A binder for this site on a DUF1149 family protein has to solve a mixed chemical problem. The target's strands present backbone groups that need hydrogen-bond partners, while its side chains set aromatic rings among acidic and basic groups. Covering such a surface displaces water, and any polar group that loses its water needs something in return.

The target sequence is: MDFEKQTPVTVQSFHYDLVDEGVAAKSEVNPGIRKLDVSGDDEHSEEEGSYYDVAVFFDVIPAPAEFEVSGAIHQIVQIKNYHGDGTDISNADWQLLSRPLVEYIETLTYEVTQVTFDKPVNLNFKAEF

The starting binder, a 91-residue miniprotein, is: GGSSSDALNKLLTITPDKKTGIVYITVRDKKGKEEYVFFFNVEDNPEIKELLKILGIPDGDESATKTLAEIKELIKDKDFKNLKDILDYIQ

Predicted complex (target, then binder):
Amino acid sequence: MDFEKQTPVTVQSFHYDLVDEGVAAKSEVNPGIRKLDVSGDDEHSEEEGSYYDVAVFFDVIPAPAEFEVSGAIHQIVQIKNYHGDGTDISNADWQLLSRPLVEYIETLTYEVTQVTFDKPVNLNFKAEF
Amino acid sequence: GGSSSDALNKLLTITPDKKTGIVYITVRDKKGKEEYVFFFNVEDNPEIKELLKILGIPDGDESATKTLAEIKELIKDKDFKNLKDILDYIQ
């Protein structure tokens, strides 16, 4: 699958909270996609592929439980030679589309924990996908 | 979250695929146009497992269609933070 990033990775929301001792760990990372409508008469660029909002929703408490990071992060892409509704995208292609967003979640968590715990935390979602 | 009457009438079709272990939630507007597709691996998503039970399709061989308002009501008292965030995103 060929795709072209139309925007940088964009954070819709990012929540960082301390959690009490004994809270159960969780690692929920869920991708989604929305096909975007092109308004007006500019259809020339859309002929090469349709435009999509690729999103990742996350809610993670690493073990041992010290904090929770949750939120939504997304990026607009053009998927070349693809005009579908997203239901026929292979799992391998989903990993390619979501990788930049997941890496940004890791980066944000590293930066926030560096200034809240006096030590950075790497979530390493590669082992969890 | 906040509500809009048009957004609350959107239709969500929850479609398990037993071959892959993936559950799709497809969102359609009131005209029936597909807007969003979300993907959940059932083995890694206890919220979605419980949702399938609430919907009466725990075996993953049928789909269910509900409005956004109905899904929000069904999970109102559940600790479904991630799914609730997704529902707020499509609203």

All structures and binding changes here come from a computational model, not from measurement. Each trial alters the best binder so far, called the parent.

With F to Q at position 38 in place, the binder is predicted to match the parent. On the binder's third strand, F38 rests against target G32 and F57, whereas glutamine hydrogen-bonds to the backbone of target N30 and P31. Binder Y36 also picks up the contact with target G32. The new interactions seem to offset the lost ring, and the parent stays.

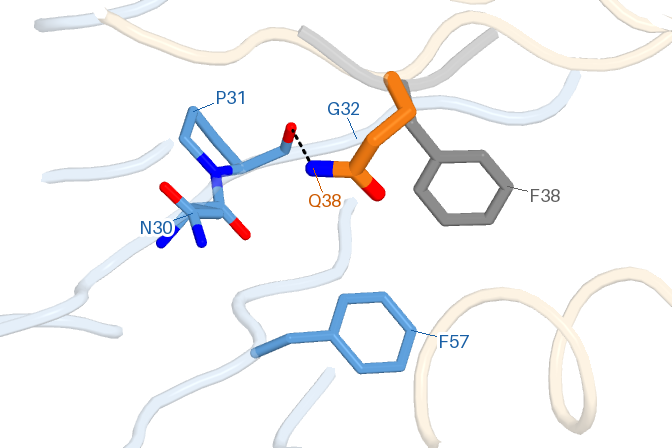
F to Q at position 38, with the old side chain gray, the new one orange, and target N30, P31, G32 and F57 blue. The close-ups each come from a single predicted structure, whose polar contacts are dashed; some don't hold up in repeat predictions, and the text doesn't count them.

When V to S at position 37 is introduced, the modelled complex is weaker. Binder V37 pairs backbone to backbone with target I33 and touches target T87. The serine variant cannot be placed reliably, perhaps because serine offers less nonpolar surface and favors strands less than valine.

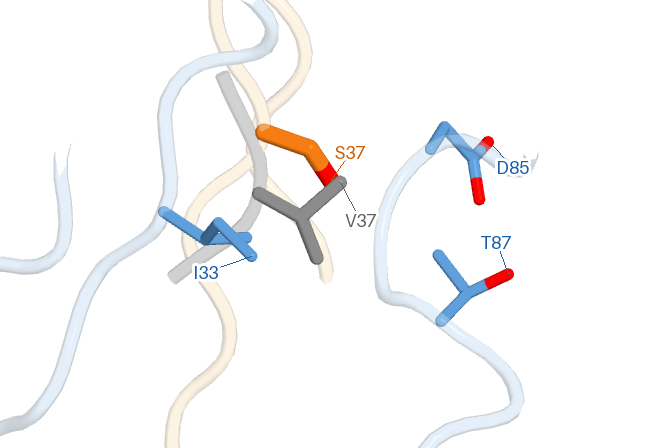
V to S at position 37, with target I33, D85 and T87.

Consider E to Q at position 47, which tends to leave predicted binding alone. In the binder's second helix, E47 lies near the like charge of target E28. Glutamine keeps the contact and forms a hydrogen bond, but neutralizing the charge this way brings no clear gain, and the swap is not kept.

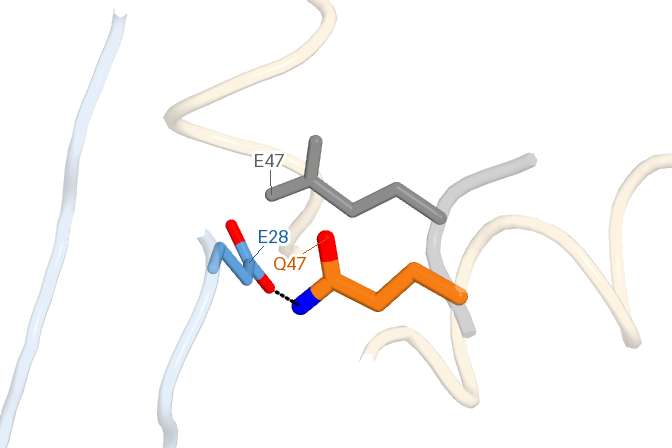
E to Q at position 47, with target E28.

With V to A at position 37, the binder is expected to underperform the parent. No dependable bound structure emerges. Alanine could still offer its backbone to target I33, so the loss suggests that valine's branched side chain matters.

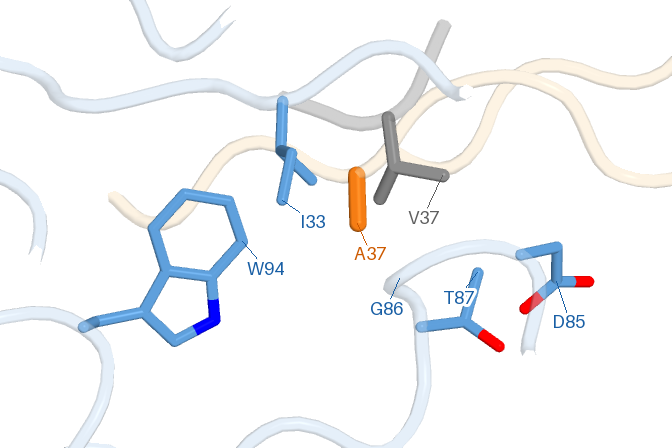
V to A at position 37, with target I33, G86, T87 and W94.

When V to E at position 37 is introduced, the computed complex is weaker, and its geometry is uncertain. Glutamate brings a charge to where valine meets target T87. Like serine and alanine, it lacks the branched hydrocarbon that this position appears to need, so V37 stays.

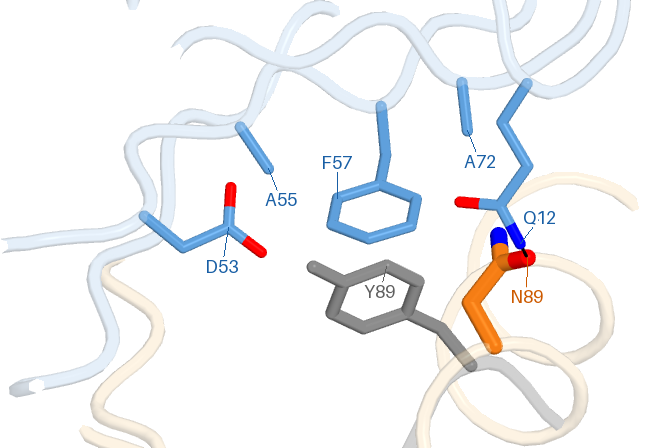
V to E at position 37, with target I33, D85 and T87.

Consider Y to N at position 89, which tends to worsen predicted binding. From the binder's fourth helix, Y89 lies against target Q12 and F57 and hydrogen-bonds to target D53. The variant has no clear placement, but asparagine is probably too short to do both jobs.

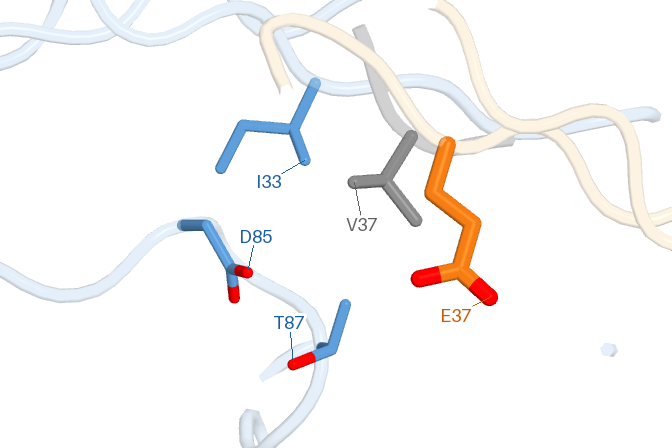
Y to N at position 89, with target Q12, D53 and F57.

With F to L at position 38 and D to G at position 85, the binder matches the parent in the model. Leucine still reaches target F57, which binder D85 only grazes, and glycine makes no lasting contact. Elsewhere, gains such as binder I22 meeting target F129 accompany losses such as the bond from binder Y89 to target D53. Neither swap is kept.

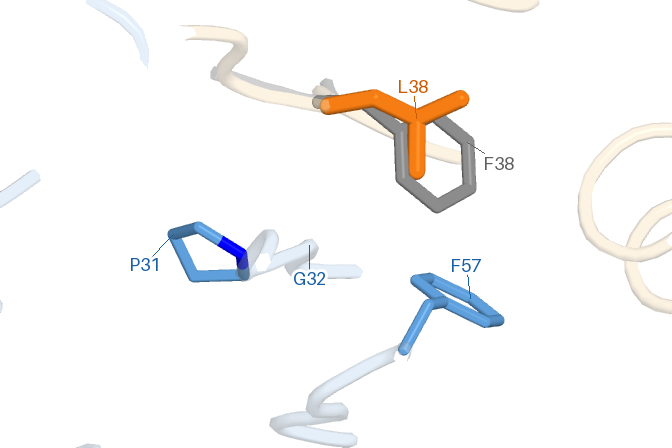
F to L at position 38, with target P31, G32 and F57.

When Y to M at position 36 and E to L at position 47 are introduced, the predicted complex is tighter. On the third strand, methionine keeps tyrosine's packing against target R34 without its hydrogen bond. Leucine touches target E28 without repelling it, and binder N82 gains packing and a hydrogen bond to the backbone at target F57. This trial cannot divide the credit, and both swaps enter the new parent.

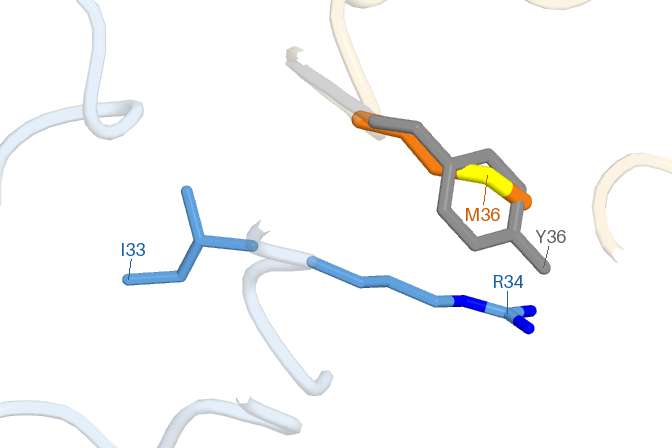
Y to M at position 36, with target I33 and R34.

Consider I to Q at position 22 with N to R at position 82, which together greatly worsen predicted binding. In the parent, I22 on the second strand touches target F129, and N82 on the fourth helix bonds to the backbone of target F57. The variant finds no convincing fit. Lost nonpolar contact, arginine's bulk or both could be responsible.

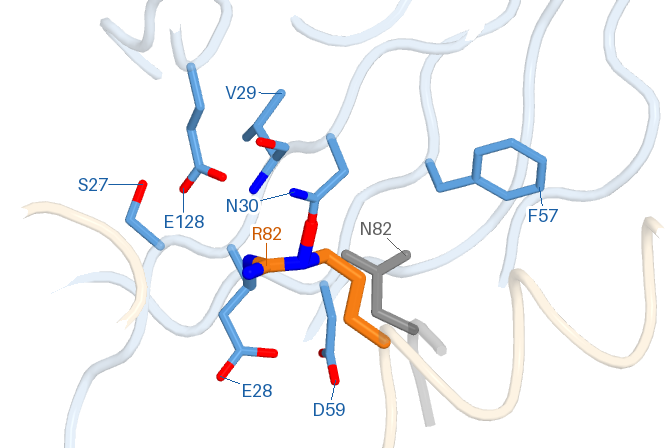
N to R at position 82, with target E28, N30, F57 and D59.

With F to L at position 39, the binder is predicted to outperform the parent by a wide margin. Leucine preserves this strand position's backbone bond to target P31 and its packing against target P31 and W94. It adds contact with target F129 and a bond from its backbone to target N30, while binder V37 now reaches target W94. The smaller side chain may let the strand settle more closely. This variant becomes the parent.

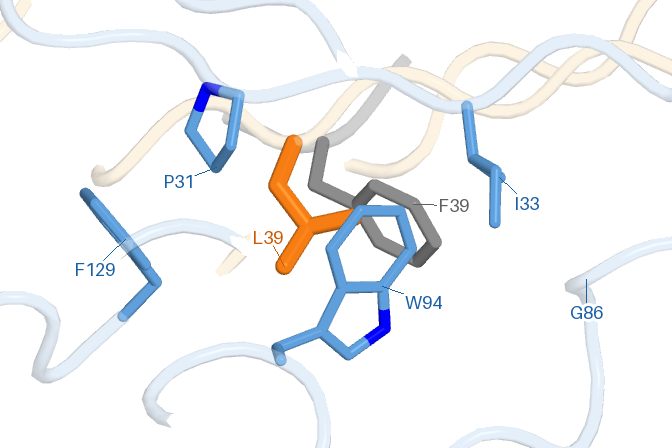
F to L at position 39, with target P31, W94 and F129.

When I to R at position 22 is introduced, the modelled complex is weaker. Arginine exchanges packing against target F129 for hydrogen bonds to target N91 and the backbone of target T87 and I89, and binder L39 loses its bond to target N30. The new bonds compete with water and may not repay the lost nonpolar contact.

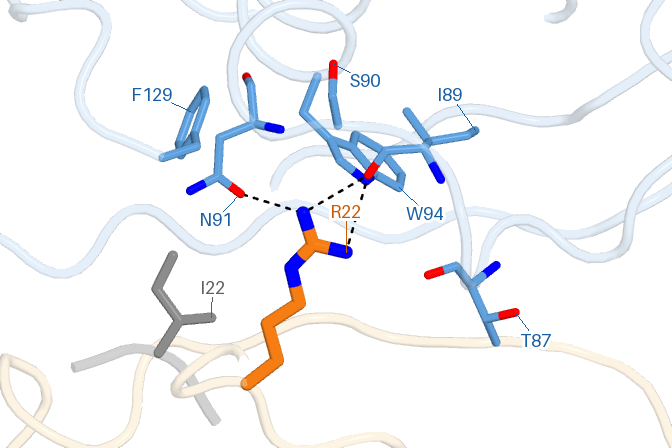
I to R at position 22, with target T87, I89, N91 and F129.

Consider I to V at position 86, which leaves computed binding about the same. Both side chains reach target F57 from the fourth helix, so the extra carbon seems dispensable. Binder K81 gains a salt bridge to target E68, while binder L39 and N82 lose bonds to target N30. The parent keeps isoleucine.

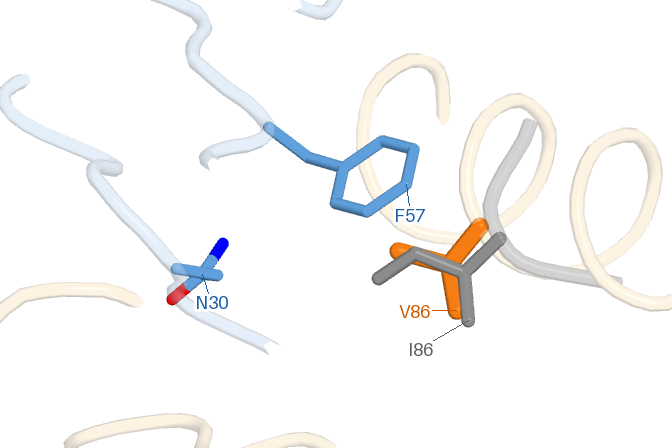
I to V at position 86, with target N30 and F57.

With E to R at position 34 and E to R at position 35, the binder is expected to fall far short of the parent. Binder E34, in a loop, forms a salt bridge with target R34. Binder E35, on the third strand, forms one with target K35 and pairs with its backbone. The variant cannot be positioned with confidence, plausibly because attraction to these basic residues turns into repulsion.

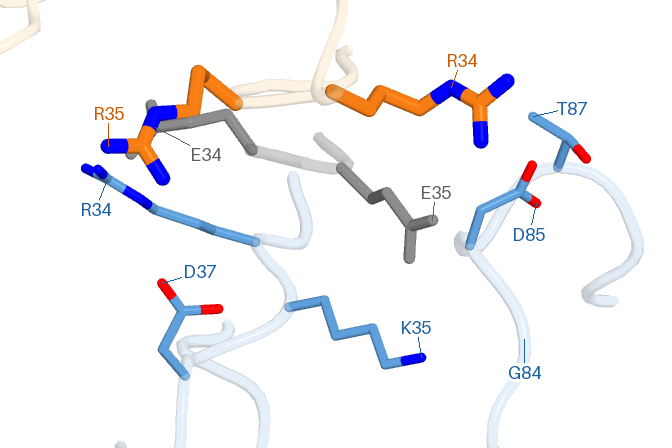
E to R at positions 34 and 35, laid onto the parent's pose, with target R34, K35, D37 and D85.

When N to F at position 82 and D to H at position 85 are introduced, the predicted complex is far weaker. The parent's N82 hydrogen-bonds to target N30 and the backbone of target F57, and its D85 leans on that same F57. Phenylalanine's side chain cannot make such bonds, although without a trustworthy structure or separate swaps, histidine may share the blame.

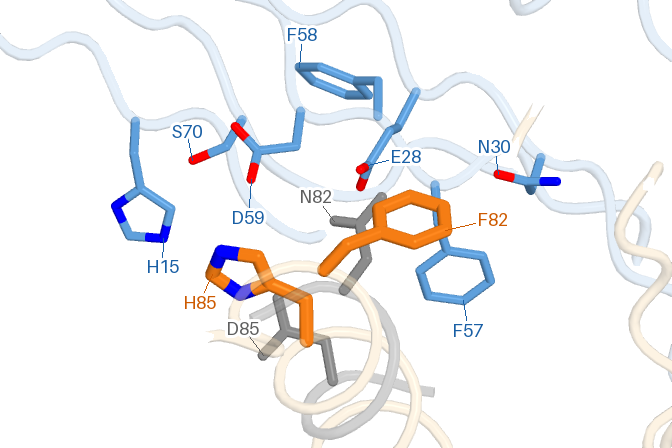
N to F at position 82 and D to H at position 85, with target N30, F57 and F58.

Consider N to K at position 45 with N to Q at position 82, which sharply worsen modelled binding. Binder N45, in a loop, touches target E28 and, like binder N82, bonds to target N30. The variant's arrangement is unresolved, but the longer side chains may overshoot partners that asparagine reaches neatly.

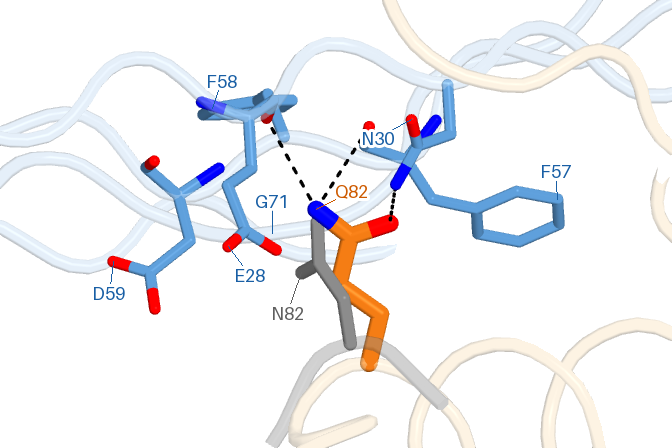
N to Q at position 82, with target E28, N30, F57 and D59.

With E to F at position 34, the binder is predicted to outperform the parent. The salt bridge to target R34 gives way to packing against target K35 and D85. Binder V37 shifts its packing from target T87 to I33, and binder L39 and N82 lose bonds to target N30. Even charged residues have hydrocarbon segments, and covering them may be worth more than an exposed ion pair. The swap is carried forward.

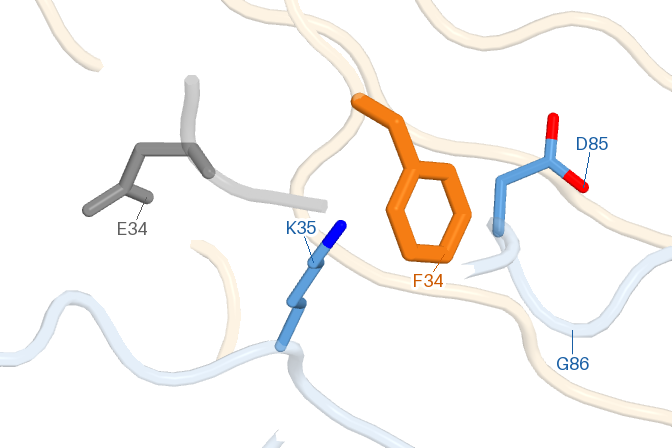
E to F at position 34, with the old binder laid onto the new pose beside target K35, D85 and G86.

When F to V at position 34 is introduced, the computed complex is about as tight. Valine keeps contact with target D85 and meets target T87 instead of K35, while binder Y24 gains a bond to target N91. Nonpolar character seems to matter more here than a ring. The parent keeps F34.

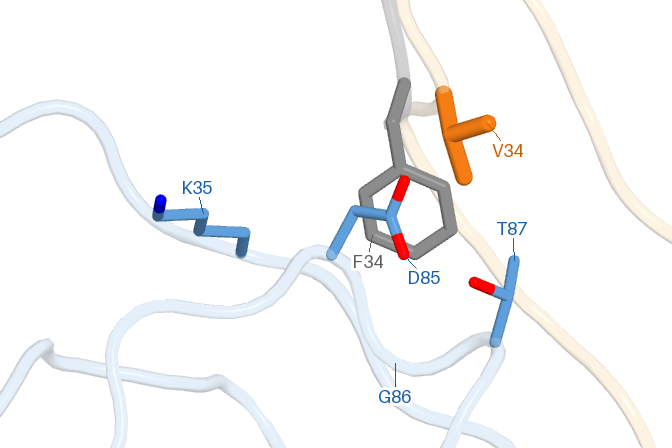
F to V at position 34, with target K35, D85 and T87.

Consider L to E at position 47, which tends to worsen predicted binding. In this parent, L47 has no persistent target contact, but glutamate restores a like charge near target E28, and binder N82 loses its packing against target F57. Leucine therefore probably contributed to the earlier paired gain. Since glutamine brought no benefit in the starting binder, repulsion is unlikely to be the whole explanation, and the contacts leave the rest open.

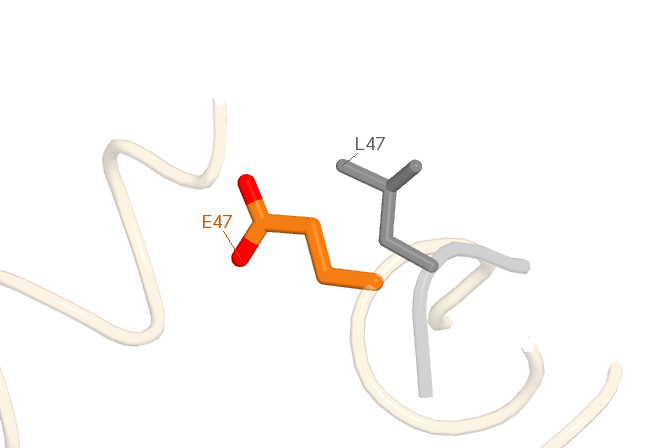
L to E at position 47, with no target residue near enough to be drawn.

The best design carries M36, L47, L39 and F34, and is predicted to bind far better than the start. Its sequence is: GGSSSDALNKLLTITPDKKTGIVYITVRDKKGKFEMVFLFNVEDNPLIKELLKILGIPDGDESATKTLAEIKELIKDKDFKNLKDILDYIQ

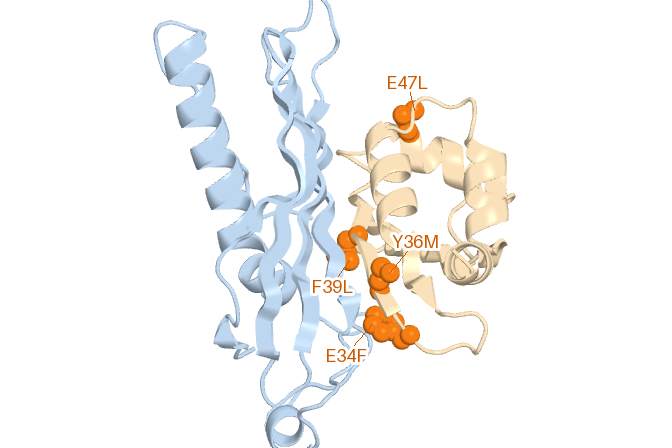
The whole final complex, with the target pale blue, the binder pale orange, and side chains that differ from the start as orange spheres.

The predictions favor a binder whose third strand pairs its backbone, at positions 35, 37 and 39, with target K35, I33 and P31. They prefer valine at 37 and leucine at 39, both against target W94, with nonpolar side chains at binder positions 34 and 22 and leucine at 47. On the binder's fourth helix, they favor Y89 spanning target F57 and D53. Binder N82 also seems worth keeping, although it is only ever changed alongside another residue. Binder positions 38 and 86 tolerate the alternatives tried.

The same predictions argue against giving the binder a small or charged residue at 37, a short polar one at 89, arginine at 22, glutamate at 47, or arginines at both 34 and 35. On this surface, well-fitted nonpolar contact around the paired strand is expected to help more than extra side-chain hydrogen bonds.